This binder design exercise targets a DUF4258 domain-containing protein from Hydrogenothermaceae.

Target sequence: MELSKHAIKRIEERKLKYQWILETIENPDKVDYISDTEVRYFKKIKSADNKVLKVVVNPERNIIITAYFDRGAKL

The binder is an antibody Fv, with heavy chain HC and light chain LC, each numbered sequentially from its first residue. Starting design: VH: EVQLLESGGGLVQPGGSLRLSCAASGFTLRIYTLSWVRQAPGKGLEWVSAIGNFFGSTYYADSVKGRFTISRDNSKNTLYLQMNSLRDEDTAVYYCAKLFIQTGNPNMDDWGQGTLVTVSS VL: DIQMTQSPSSLSASVGDRVTITCQASQDIEKKLNWYQQRPGKAPKLLIFEASSLYTGVPSRFSGSGSGTDFTFTISSLQPEDIATYYCQQRDKTRYTFGQGTKLEIK

Computed backbone of the complex, before any changes:
């Protein structure tokens, strides 16, 4: 599993913890299947004031495209 | 149509081994963390093991740790449970399952039909 | 591991009755709790996710509530086809533990 340049930049800019991203991918609250190249994983992160972390993955390329807290996400 | 199909159950003596398979169709199983859940005759559901999706982290119930090994073959879209040093209390129907919600396309069944393992002395 | 304690272990009720089943977690699991129905001889079927949200196609007589450690599952008007065993299951940790089940019978 690799991080795209965009994902690395977002993680650094938003001070995301890699552990939050791992937990969101492995034990999500919701998975939104968009296509074979785009799956979205959502998790409410208790230690981040219950904000919903969104992680976008291309499963065919085994790469994390981006991650960020999504204020519009509903669980 | 999305399906999980378990196989490999049967009758085995205590101390023996079996390997269970769970074949997935209609979706790529590495997208999801998957579990084995078992149910002894007349008893409740017991979570046994899980394997993380992309990172492949493995998790085991204390009752099976050191005896069972969960694995995944992405090229065959198949989940496995290697069961060693089997005991009478391991007698159960074994299900493979996705234990969380997925939205979007495709819709998918969360549980297979199960495969029976009987450990008898 | 997170222990899930379900009550009662069995109950018998009449068609039309309101049925309530409770589930208690050994630690705060927020709303990360599912309810399953298992009919005899069948695989479990998801009814409620995130403590209170109905899964697609589940009749509105089923409901769930709670957060933290105490959870309630309710059938507002029991129907004959609701004969089953019901399980709560936590998904807060990847070691997904179940309650011991509640066997529901119709008088």
């Amino acid at each position: 599993m690799e991080l795209s340049k965009h994902a690395i930049k977002r993680i650094e800019e938003r001070k995301l913890k890699y552990q939050w991203i791992l937990e969101t991918i492995e034990n999500p609250d919701k998975v939104d299947y968009i296509s074979d190249t785009e799956v979205r994983y959502f998790k409410k992160i208790k230690s981040a004031d219950n904000k919903v972390l969104k992680v976008v993955v291309n499963p065919e390329r085994n790469i994390i495209i981006t991650a960020y807290f999504d204020r519009g996400a509903k669980l | 149509e999305v399906q999980l199909l378990e196989s490999g159950g049967g009758l085995v003596q205590p101390g023996g081994s079996l390997r269970l398979s769970c074949a997935a169709s209609g979706f790529t199983l590495r997208i999801y963390t998957l579990s084995w859940v078992r149910q002894a005759p007349g008893k409740g559901l017991e979570w046994v093991s899980a394997i993380g999706n992309f990172f492949g982290s493995t998790y085991y119930a204390d009752s099976v740790k050191g005896r069972f090994t969960i694995s995944r073959d992405n090229s065959k879209n198949t989940l496995y449970l290697q069961m060693n040093s089997l005991r009478d209390e391991d007698t159960a129907v074994y299900y493979c399952a996705k234990l969380f919600i997925q939205t979007g396309n495709p819709n998918m069944d969360d549980w297979g039909q199960g495969t029976l393992v009987t450990v008898s002395s | 591991d997170i222990q899930m304690t379900q009550s009662p272990s069995s109950l018998s009720a009449s068609v039309g009755d309101r049925v309530t089943i409770t589930c208690q977690a050994s630690q705060d699991i927020e709303k990360k709790l599912n309810w399953y129905q298992q009919r005899p001889g069948k695989a479990p079927k998801l009814l409620i996710f995130e403590a209170s949200s109905l899964y697609t196609g589940v009749p509105s007589r089923f409901s769930g509530s709670g957060s933290g450690t105490d959870f309630t599952f309710t059938i507002s008007s029991l129907q004959p086809e609701d004969i089953a065993t019901y399980y709560c299951q936590q998904r807060d940790k990847t070691r997904y533990t179940f309650g011991q089940g509640t066997k529901l019978e119709i008088k």

Every structure and every outcome below is computed, a model's estimate of binding rather than a laboratory measurement.

## Arginine in place of HC Tyr59

In comparison to the working design, here the starting one, the variant carrying arginine in place of HC Tyr59 shows a predicted loss of affinity for the target. HC Tyr59 sits in CDR-H2 and hydrogen-bonds to target Glu26. The new arginine holds no steady contact with the target, although its positive charge could in principle attract that glutamate. Nearby, HC Thr33 gives up its hydrogen bond to the backbone of Glu26, and LC Asp92 and LC Tyr96 both let go of target Asn27. HC Tyr32 gains packing on target Tyr33. The likely lesson is that a possible charge attraction does not make up for an established hydrogen bond. The working design keeps its tyrosine.

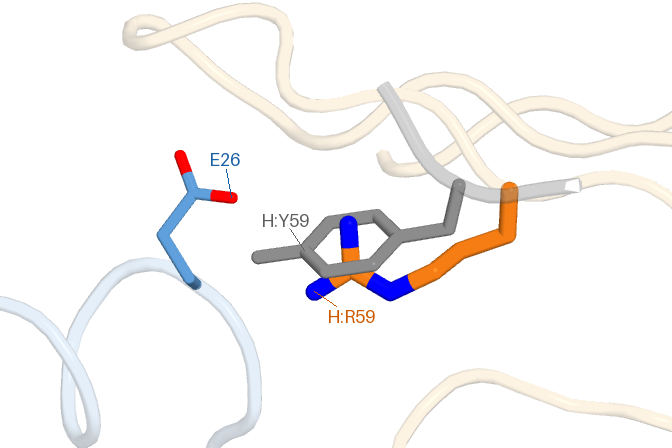
Close-up of arginine in place of HC Tyr59, with the old side chain in gray, the new one in orange and target Glu26 in blue. Only one of the repeated predictions is pictured each time, with dashes for its possible hydrogen bonds; some don't hold up in repeat predictions, and the text doesn't count them.

## Serine in place of HC Thr103

Given serine in place of HC Thr103, the model expects binding that is greatly diminished. This CDR-H3 residue pairs backbone to backbone with target Val31, which lies in a strand. In the variant that pairing is gone, and the serine only grazes target Lys30 and Val31. Two contacts elsewhere go as well: HC Tyr59 to target Glu26, and LC Tyr96 to target Asn27. Serine keeps threonine's hydroxyl and lacks only its methyl group, so the contacts show what is lost but not why so small a mutation costs so much. Threonine stays.

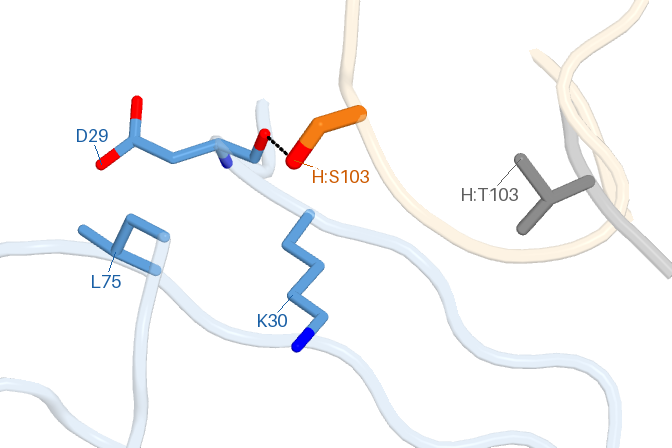
Close-up of serine in place of HC Thr103, the old binder laid onto the new pose, with target Asp29, Lys30 and Leu75 drawn.

## Asparagine in place of HC Phe55, with aspartate in place of HC Asn105

The target bound by this double variant is predicted to associate far less readily than it does with the working design. HC Phe55, in CDR-H2, packs on target Met1, Leu22, Ile25 and Glu26, while HC Asn105, in CDR-H3, makes only slight contact with target Tyr33. After the two mutations, the model cannot place either new residue with any assurance. Asparagine is small and polar, so it is probably a poor substitute for a large aromatic ring among mostly nonpolar neighbors. Still, the two mutations arrive together, and this variant alone cannot divide the blame. Neither is carried forward.

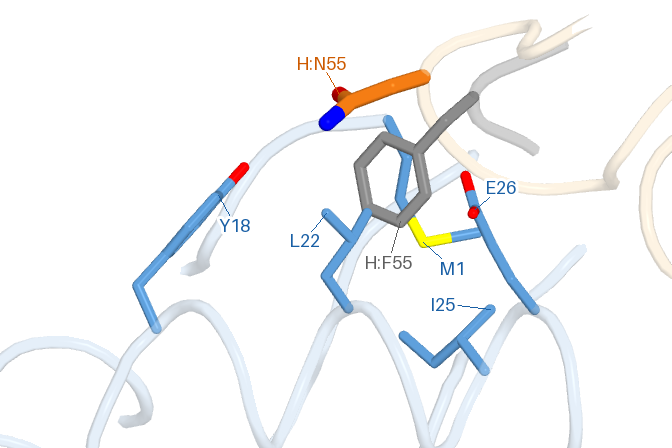
Close-up of asparagine in place of HC Phe55, with target Met1, Tyr18, Leu22, Ile25 and Glu26 drawn.

## Threonine in place of LC Ser52

In comparison to the working design, the variant carrying threonine in place of LC Ser52 shows essentially no predicted change in affinity for the target. The residue belongs to CDR-L2 and has no steady contact with the target, either as serine or as threonine. The one recorded difference is remote: HC Asn105 now packs on target Tyr33. A mutation this mild, at a position away from the contacts, plausibly leaves binding alone. The working design continues with serine.

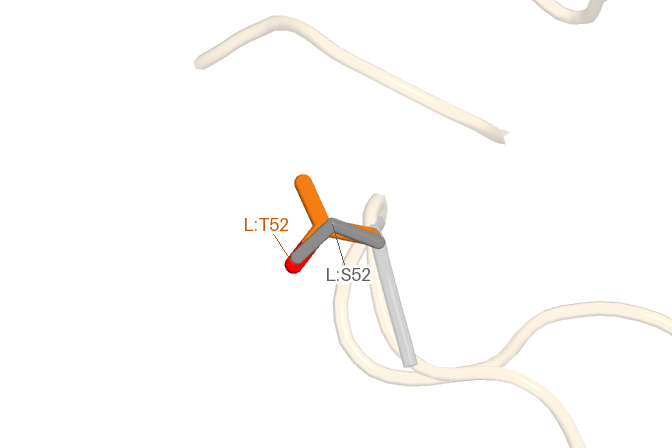
Close-up of threonine in place of LC Ser52, where no target residue is close enough to be drawn.

## Glycine in place of LC Arg91

Given glycine in place of LC Arg91, the model expects binding that is severely diminished. This CDR-L3 arginine does several jobs at once. Its backbone hydrogen-bonds to target Asn27, its side chain hydrogen-bonds to the backbone of target Pro28, and its positive charge forms a salt bridge with target Asp29. Glycine keeps none of these. HC Thr33 and HC Tyr59 also lose their hydrogen bonds at target Glu26. Some new packing appears, from HC Arg30 on target Asn62 and from HC Tyr32 and HC Phe100 on target Tyr33, but it does not rescue the prediction. Losing the side chain that answers Asp29's charge is a probable cause. The arginine remains.

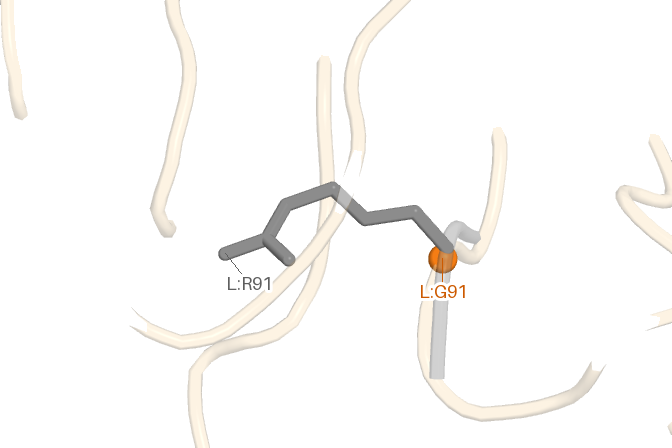
Close-up of glycine in place of LC Arg91, the old binder laid onto the new pose, where no target residue is close enough to be drawn.

## Glycine in place of HC Phe55

The target bound by the variant with glycine in place of HC Phe55 is predicted to associate far less readily than with the working design. This time position 55 changes alone. The phenylalanine's packing on target Met1, Leu22, Ile25 and Glu26 disappears, and the model has no assured placement for the glycine. With no side chain, glycine cannot cover this largely nonpolar surface, which is the likeliest reason for the drop. The result also shows that disturbing Phe55 is enough by itself to cause a large predicted loss. Phenylalanine is retained.

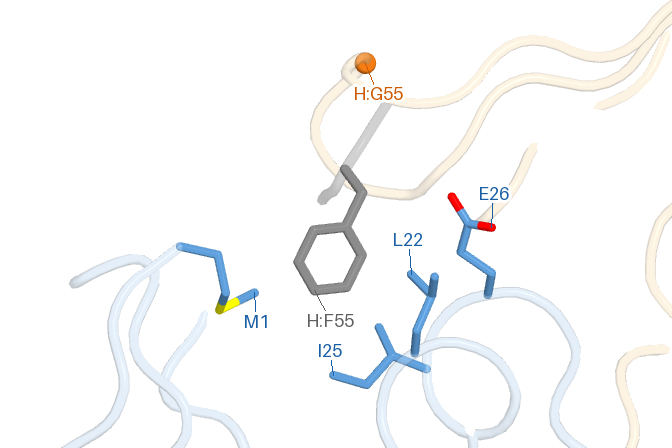
Close-up of glycine in place of HC Phe55, the variant laid onto the earlier design's pose, with target Met1, Leu22, Ile25 and Glu26 drawn.

## Tyrosine in place of HC Pro106

In comparison to the working design, the variant carrying tyrosine in place of HC Pro106 shows a large predicted loss of affinity for the target. The proline, in CDR-H3, has only a marginal contact with target Tyr33. The tyrosine does more on paper, since its side chain hydrogen-bonds to the backbone of target Pro28, but the whole binder shifts on the target. HC Thr103 now packs on target Leu75, and HC Gly104 pairs backbone to backbone with target Asp29. In exchange, HC Thr33 and HC Tyr59 lose their hydrogen bonds at target Glu26, and HC Asn53 no longer packs on target Ile25. Perhaps the larger side chain is accommodated only by moving the binder away from better contacts. Proline stays.

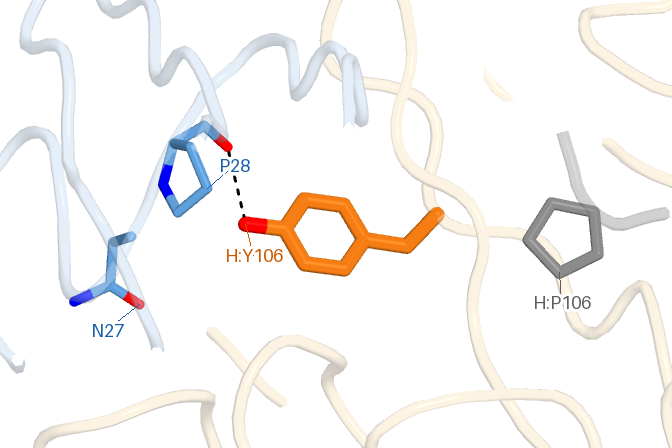
Close-up of tyrosine in place of HC Pro106, the old binder laid onto the new pose, with target Asn27 and Pro28 drawn.

## Arginine in place of HC Ile31

Given arginine in place of HC Ile31, the model expects binding that is improved. The isoleucine, in CDR-H1, packs on target Tyr33, and its backbone hydrogen-bonds to target Tyr41. The arginine gives up both contacts and packs on target Pro59 instead, while HC Asn105 takes up packing on target Tyr33. By simple counting this is not an obvious gain, and the contacts do not explain the better prediction. The mutation is carried forward, so every later variant is built on a working design with HC Arg31.

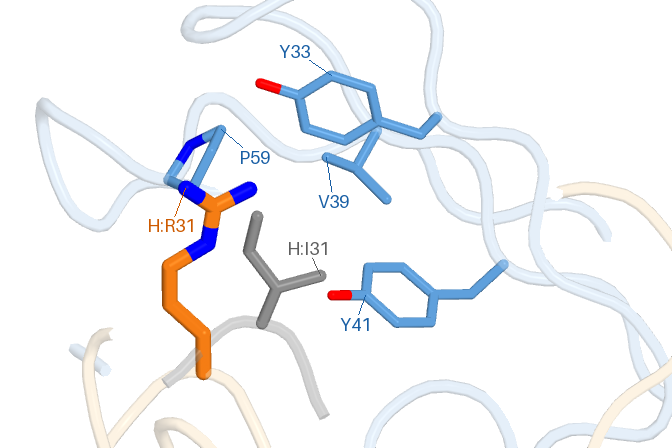
Close-up of arginine in place of HC Ile31, with target Tyr33, Val39, Tyr41 and Pro59 drawn.

## Glycine in place of LC Lys93

The target bound by the variant with glycine in place of LC Lys93 is predicted to associate less readily than with the working design. The lysine, in CDR-L3, makes only light contact with target Asn27. The glycine's backbone gains a hydrogen bond to that same asparagine, but the backbone of neighboring LC Asp92 loses its own. One bond replaces another, so the count does not account for the loss. Glycine is the most flexible residue, and a looser loop is one possible reason. Lysine is kept.

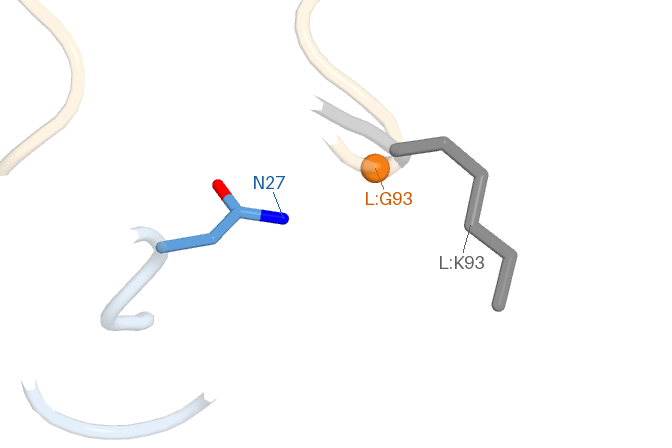
Close-up of glycine in place of LC Lys93, with target Asn27 drawn.

## Isoleucine in place of HC Phe54, with methionine in place of LC Tyr96

In comparison to the working design, the variant carrying both mutations shows a predicted loss of affinity for the target. HC Phe54, in CDR-H2, packs on target Met1, Val57 and Pro59; the isoleucine packs on target Ile25 instead. LC Tyr96, in CDR-L3, hydrogen-bonds to target Asn27; the methionine, which cannot do so through its side chain, merely brushes against it. HC Phe55 gains packing on target Ile64 but loses it on Glu26, and the backbone of HC Gly56 loses its hydrogen bond to Glu26. The backbone of LC Asp28 gains one to target Lys46. Smaller nonpolar cover and a missing polar contact may both matter, but the pair cannot be separated here. Both original residues stay.

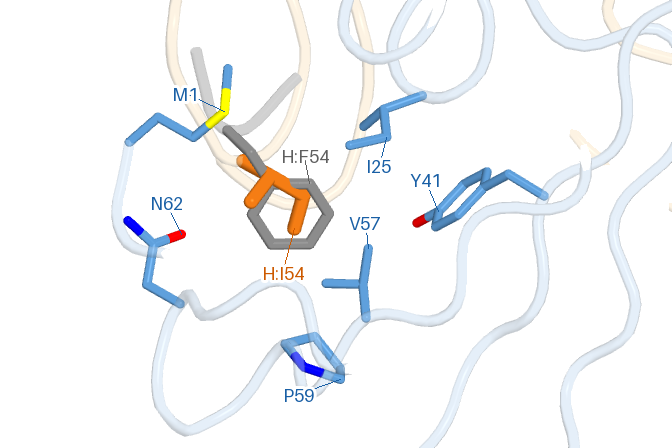
Close-up of isoleucine in place of HC Phe54, with target Met1, Ile25, Tyr41, Val57, Pro59 and Asn62 drawn.

## Arginine in place of HC Gln102, with arginine in place of LC Tyr96

Given these two arginines, the model expects binding that is improved. HC Gln102, in CDR-H3, packs on target Val31; the arginine there pairs backbone to backbone with the same residue. On the light chain, the hydrogen bond to target Asn27 survives the change from tyrosine to arginine, as arginine is also able to hydrogen-bond. Around them, HC Ile101 now packs on target Lys30 and Val31, and HC Thr103 on target Tyr33. HC Phe55 loses its packing on target Glu26, and HC Asn105 its packing on Tyr33. The closer engagement of CDR-H3 with the target strand may help, but neither mutation can claim the gain alone. Both join HC Arg31 in the working design.

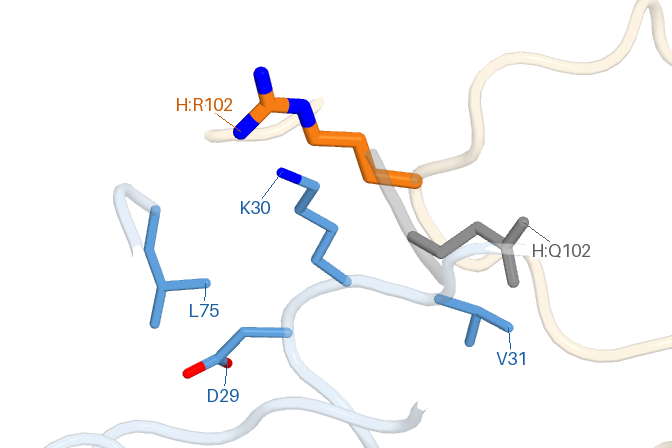
Close-up of arginine in place of HC Gln102, with target Asp29, Lys30, Val31 and Leu75 drawn.

## Tryptophan in place of HC Gly52

The target bound by the variant with tryptophan in place of HC Gly52 is predicted to associate far less readily than with the working design. The glycine, in CDR-H2, scarcely meets target Glu26. The tryptophan hydrogen-bonds to the backbone of target Ile25 and Glu26 and packs on both. HC Arg31 also gains a salt bridge with target Asp36, HC Asn53 a hydrogen bond to Tyr41, and HC Phe55 packing on Asn62. Against this, HC Arg30 loses its hydrogen bond to target Asn62, HC Arg31 its packing on Pro59, and HC Thr33 its hydrogen bond at Glu26. Such a bulky side chain probably crowds a spot that suits glycine. More contacts do not guarantee a better prediction, and glycine stays.

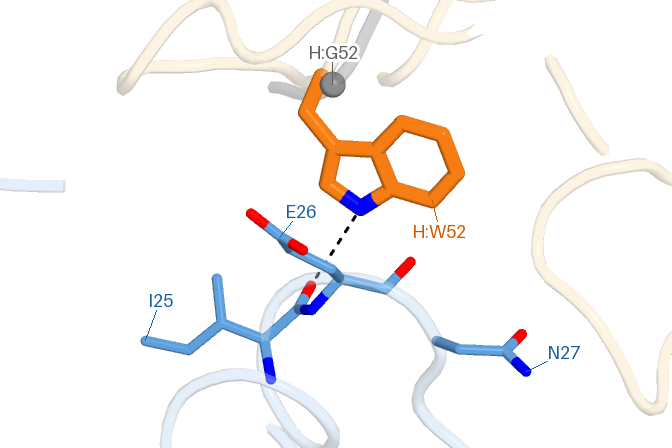
Close-up of tryptophan in place of HC Gly52, the old binder laid onto the new pose, with target Ile25, Glu26 and Asn27 drawn.

## Tyrosine in place of HC Phe55

In comparison to the working design, the variant carrying tyrosine in place of HC Phe55 shows a predicted loss of affinity for the target. The phenylalanine now packs on target Met1, Leu22 and Ile25. The tyrosine keeps Met1 and Leu22 but trades Ile25 for Leu3, and HC Ile101 stops packing on target Lys30. The ring is still there, so the added hydroxyl, a polar group among nonpolar side chains, is the probable difficulty. Phenylalanine remains.

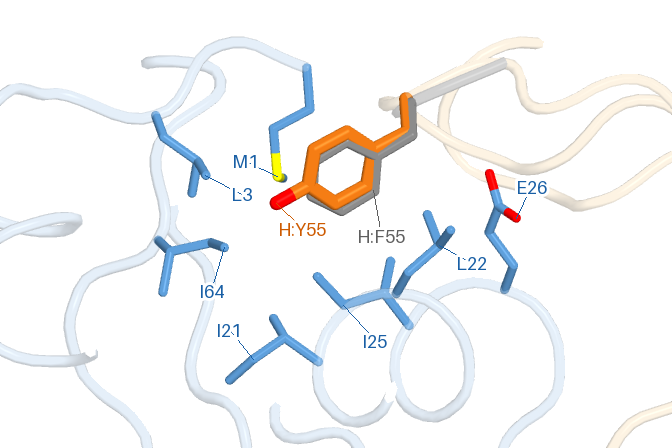
Close-up of tyrosine in place of HC Phe55, with target Met1, Leu3, Ile21, Leu22, Ile25, Glu26 and Ile64 drawn.

## Histidine in place of LC Lys93

Given histidine in place of LC Lys93, the model expects binding that is practically unaltered. Like the lysine, the histidine has only a passing contact with target Asn27. HC Ile101 loses its packing on target Lys30, with no visible effect on the prediction. A position that leans so lightly on the target can probably take either side chain. The working design keeps lysine.

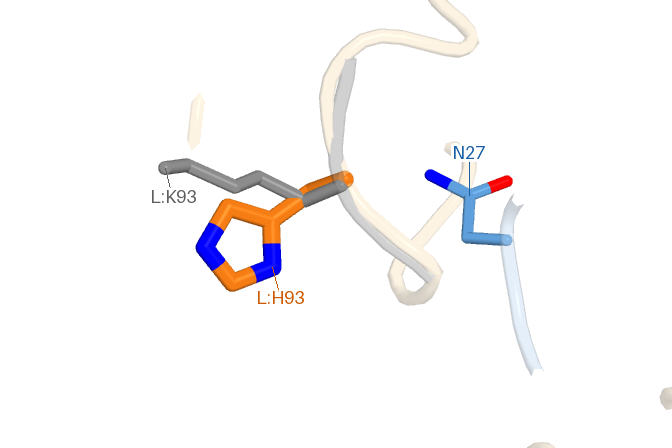
Close-up of histidine in place of LC Lys93, with target Asn27 drawn.

## Leucine in place of LC Asp28

The target bound by the variant with leucine in place of LC Asp28 is predicted to associate about as readily as with the working design. In the starting design this CDR-L1 aspartate forms a salt bridge with target Lys46, but in the current one it hardly meets that lysine, and the leucine does no more. LC Glu30 also loses its packing on Lys46. With the salt bridge already absent, removing the charge presumably costs little. Aspartate stays.

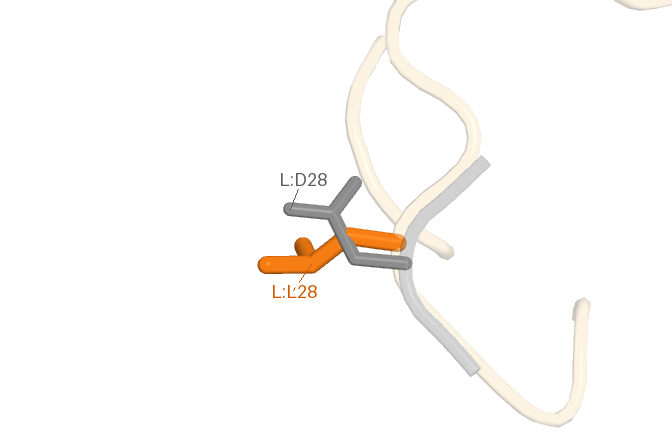
Close-up of leucine in place of LC Asp28, where no target residue is close enough to be drawn.

## Glutamine in place of HC Phe54

In comparison to the working design, the variant carrying glutamine in place of HC Phe54 shows a large predicted loss of affinity for the target. The phenylalanine packs on target Met1, Val57 and Pro59. The glutamine still reaches Met1 and Pro59 and adds Ile25, but loses Val57. HC Arg31 gains a salt bridge with target Glu60, and HC Asn53 a hydrogen bond to Tyr41, yet neither offsets the loss. A polar side chain is likely a poor match for this nonpolar patch. Phenylalanine is kept.

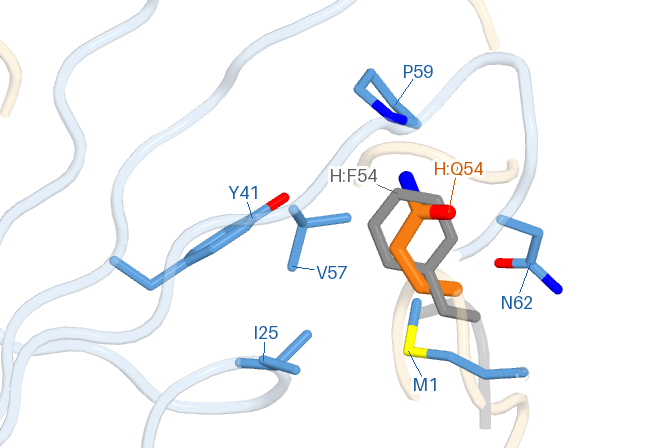
Close-up of glutamine in place of HC Phe54, with target Met1, Ile25, Tyr41, Val57, Pro59 and Asn62 drawn.

## The final design

The overall best is the working design with three arginines, in place of HC Ile31, HC Gln102 and LC Tyr96. Its predicted binding is far better than that of the starting design.

Final design: VH: EVQLLESGGGLVQPGGSLRLSCAASGFTLRRYTLSWVRQAPGKGLEWVSAIGNFFGSTYYADSVKGRFTISRDNSKNTLYLQMNSLRDEDTAVYYCAKLFIRTGNPNMDDWGQGTLVTVSS VL: DIQMTQSPSSLSASVGDRVTITCQASQDIEKKLNWYQQRPGKAPKLLIFEASSLYTGVPSRFSGSGSGTDFTFTISSLQPEDIATYYCQQRDKTRRTFGQGTKLEIK

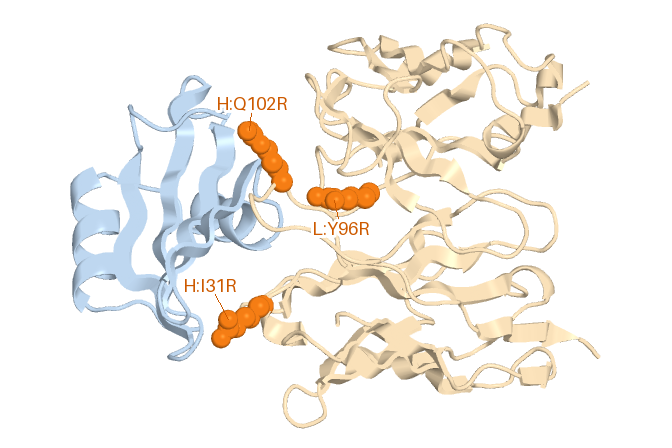
The whole final complex, with the target in pale blue, the binder in pale orange and the side chains that differ from the start as orange spheres.

## What this target wants from a binder

The predictions favor two phenylalanines at the tip of CDR-H2. HC Phe55 covers target Met1, Leu22 and Ile25, and glycine or even tyrosine there is predicted to be worse. HC Phe54 covers Met1, Val57 and Pro59, where glutamine fares badly; isoleucine also does worse, though only in company with another mutation. Beside them, the model prefers a small glycine at HC 52 and a hydrogen-bonding tyrosine at HC 59, facing target Glu26.

Along the target strand, CDR-H3 does best with threonine at HC 103 and proline at HC 106. On the light chain, LC Arg91 answers the negative charge of target Asp29 and should be kept. Arginine is favored over isoleucine at HC 31, for reasons the contacts leave open. Arginines at HC 102 and LC 96 are favored as a pair, their separate shares unknown.

LC 28 and LC 52 tolerate the mutations tried, as LC 93 does histidine but not glycine. What to avoid, on these predictions, is polarity or missing bulk at the two phenylalanines, added bulk at HC 52 or HC 106, and any trade of established contacts for a longer list of new ones.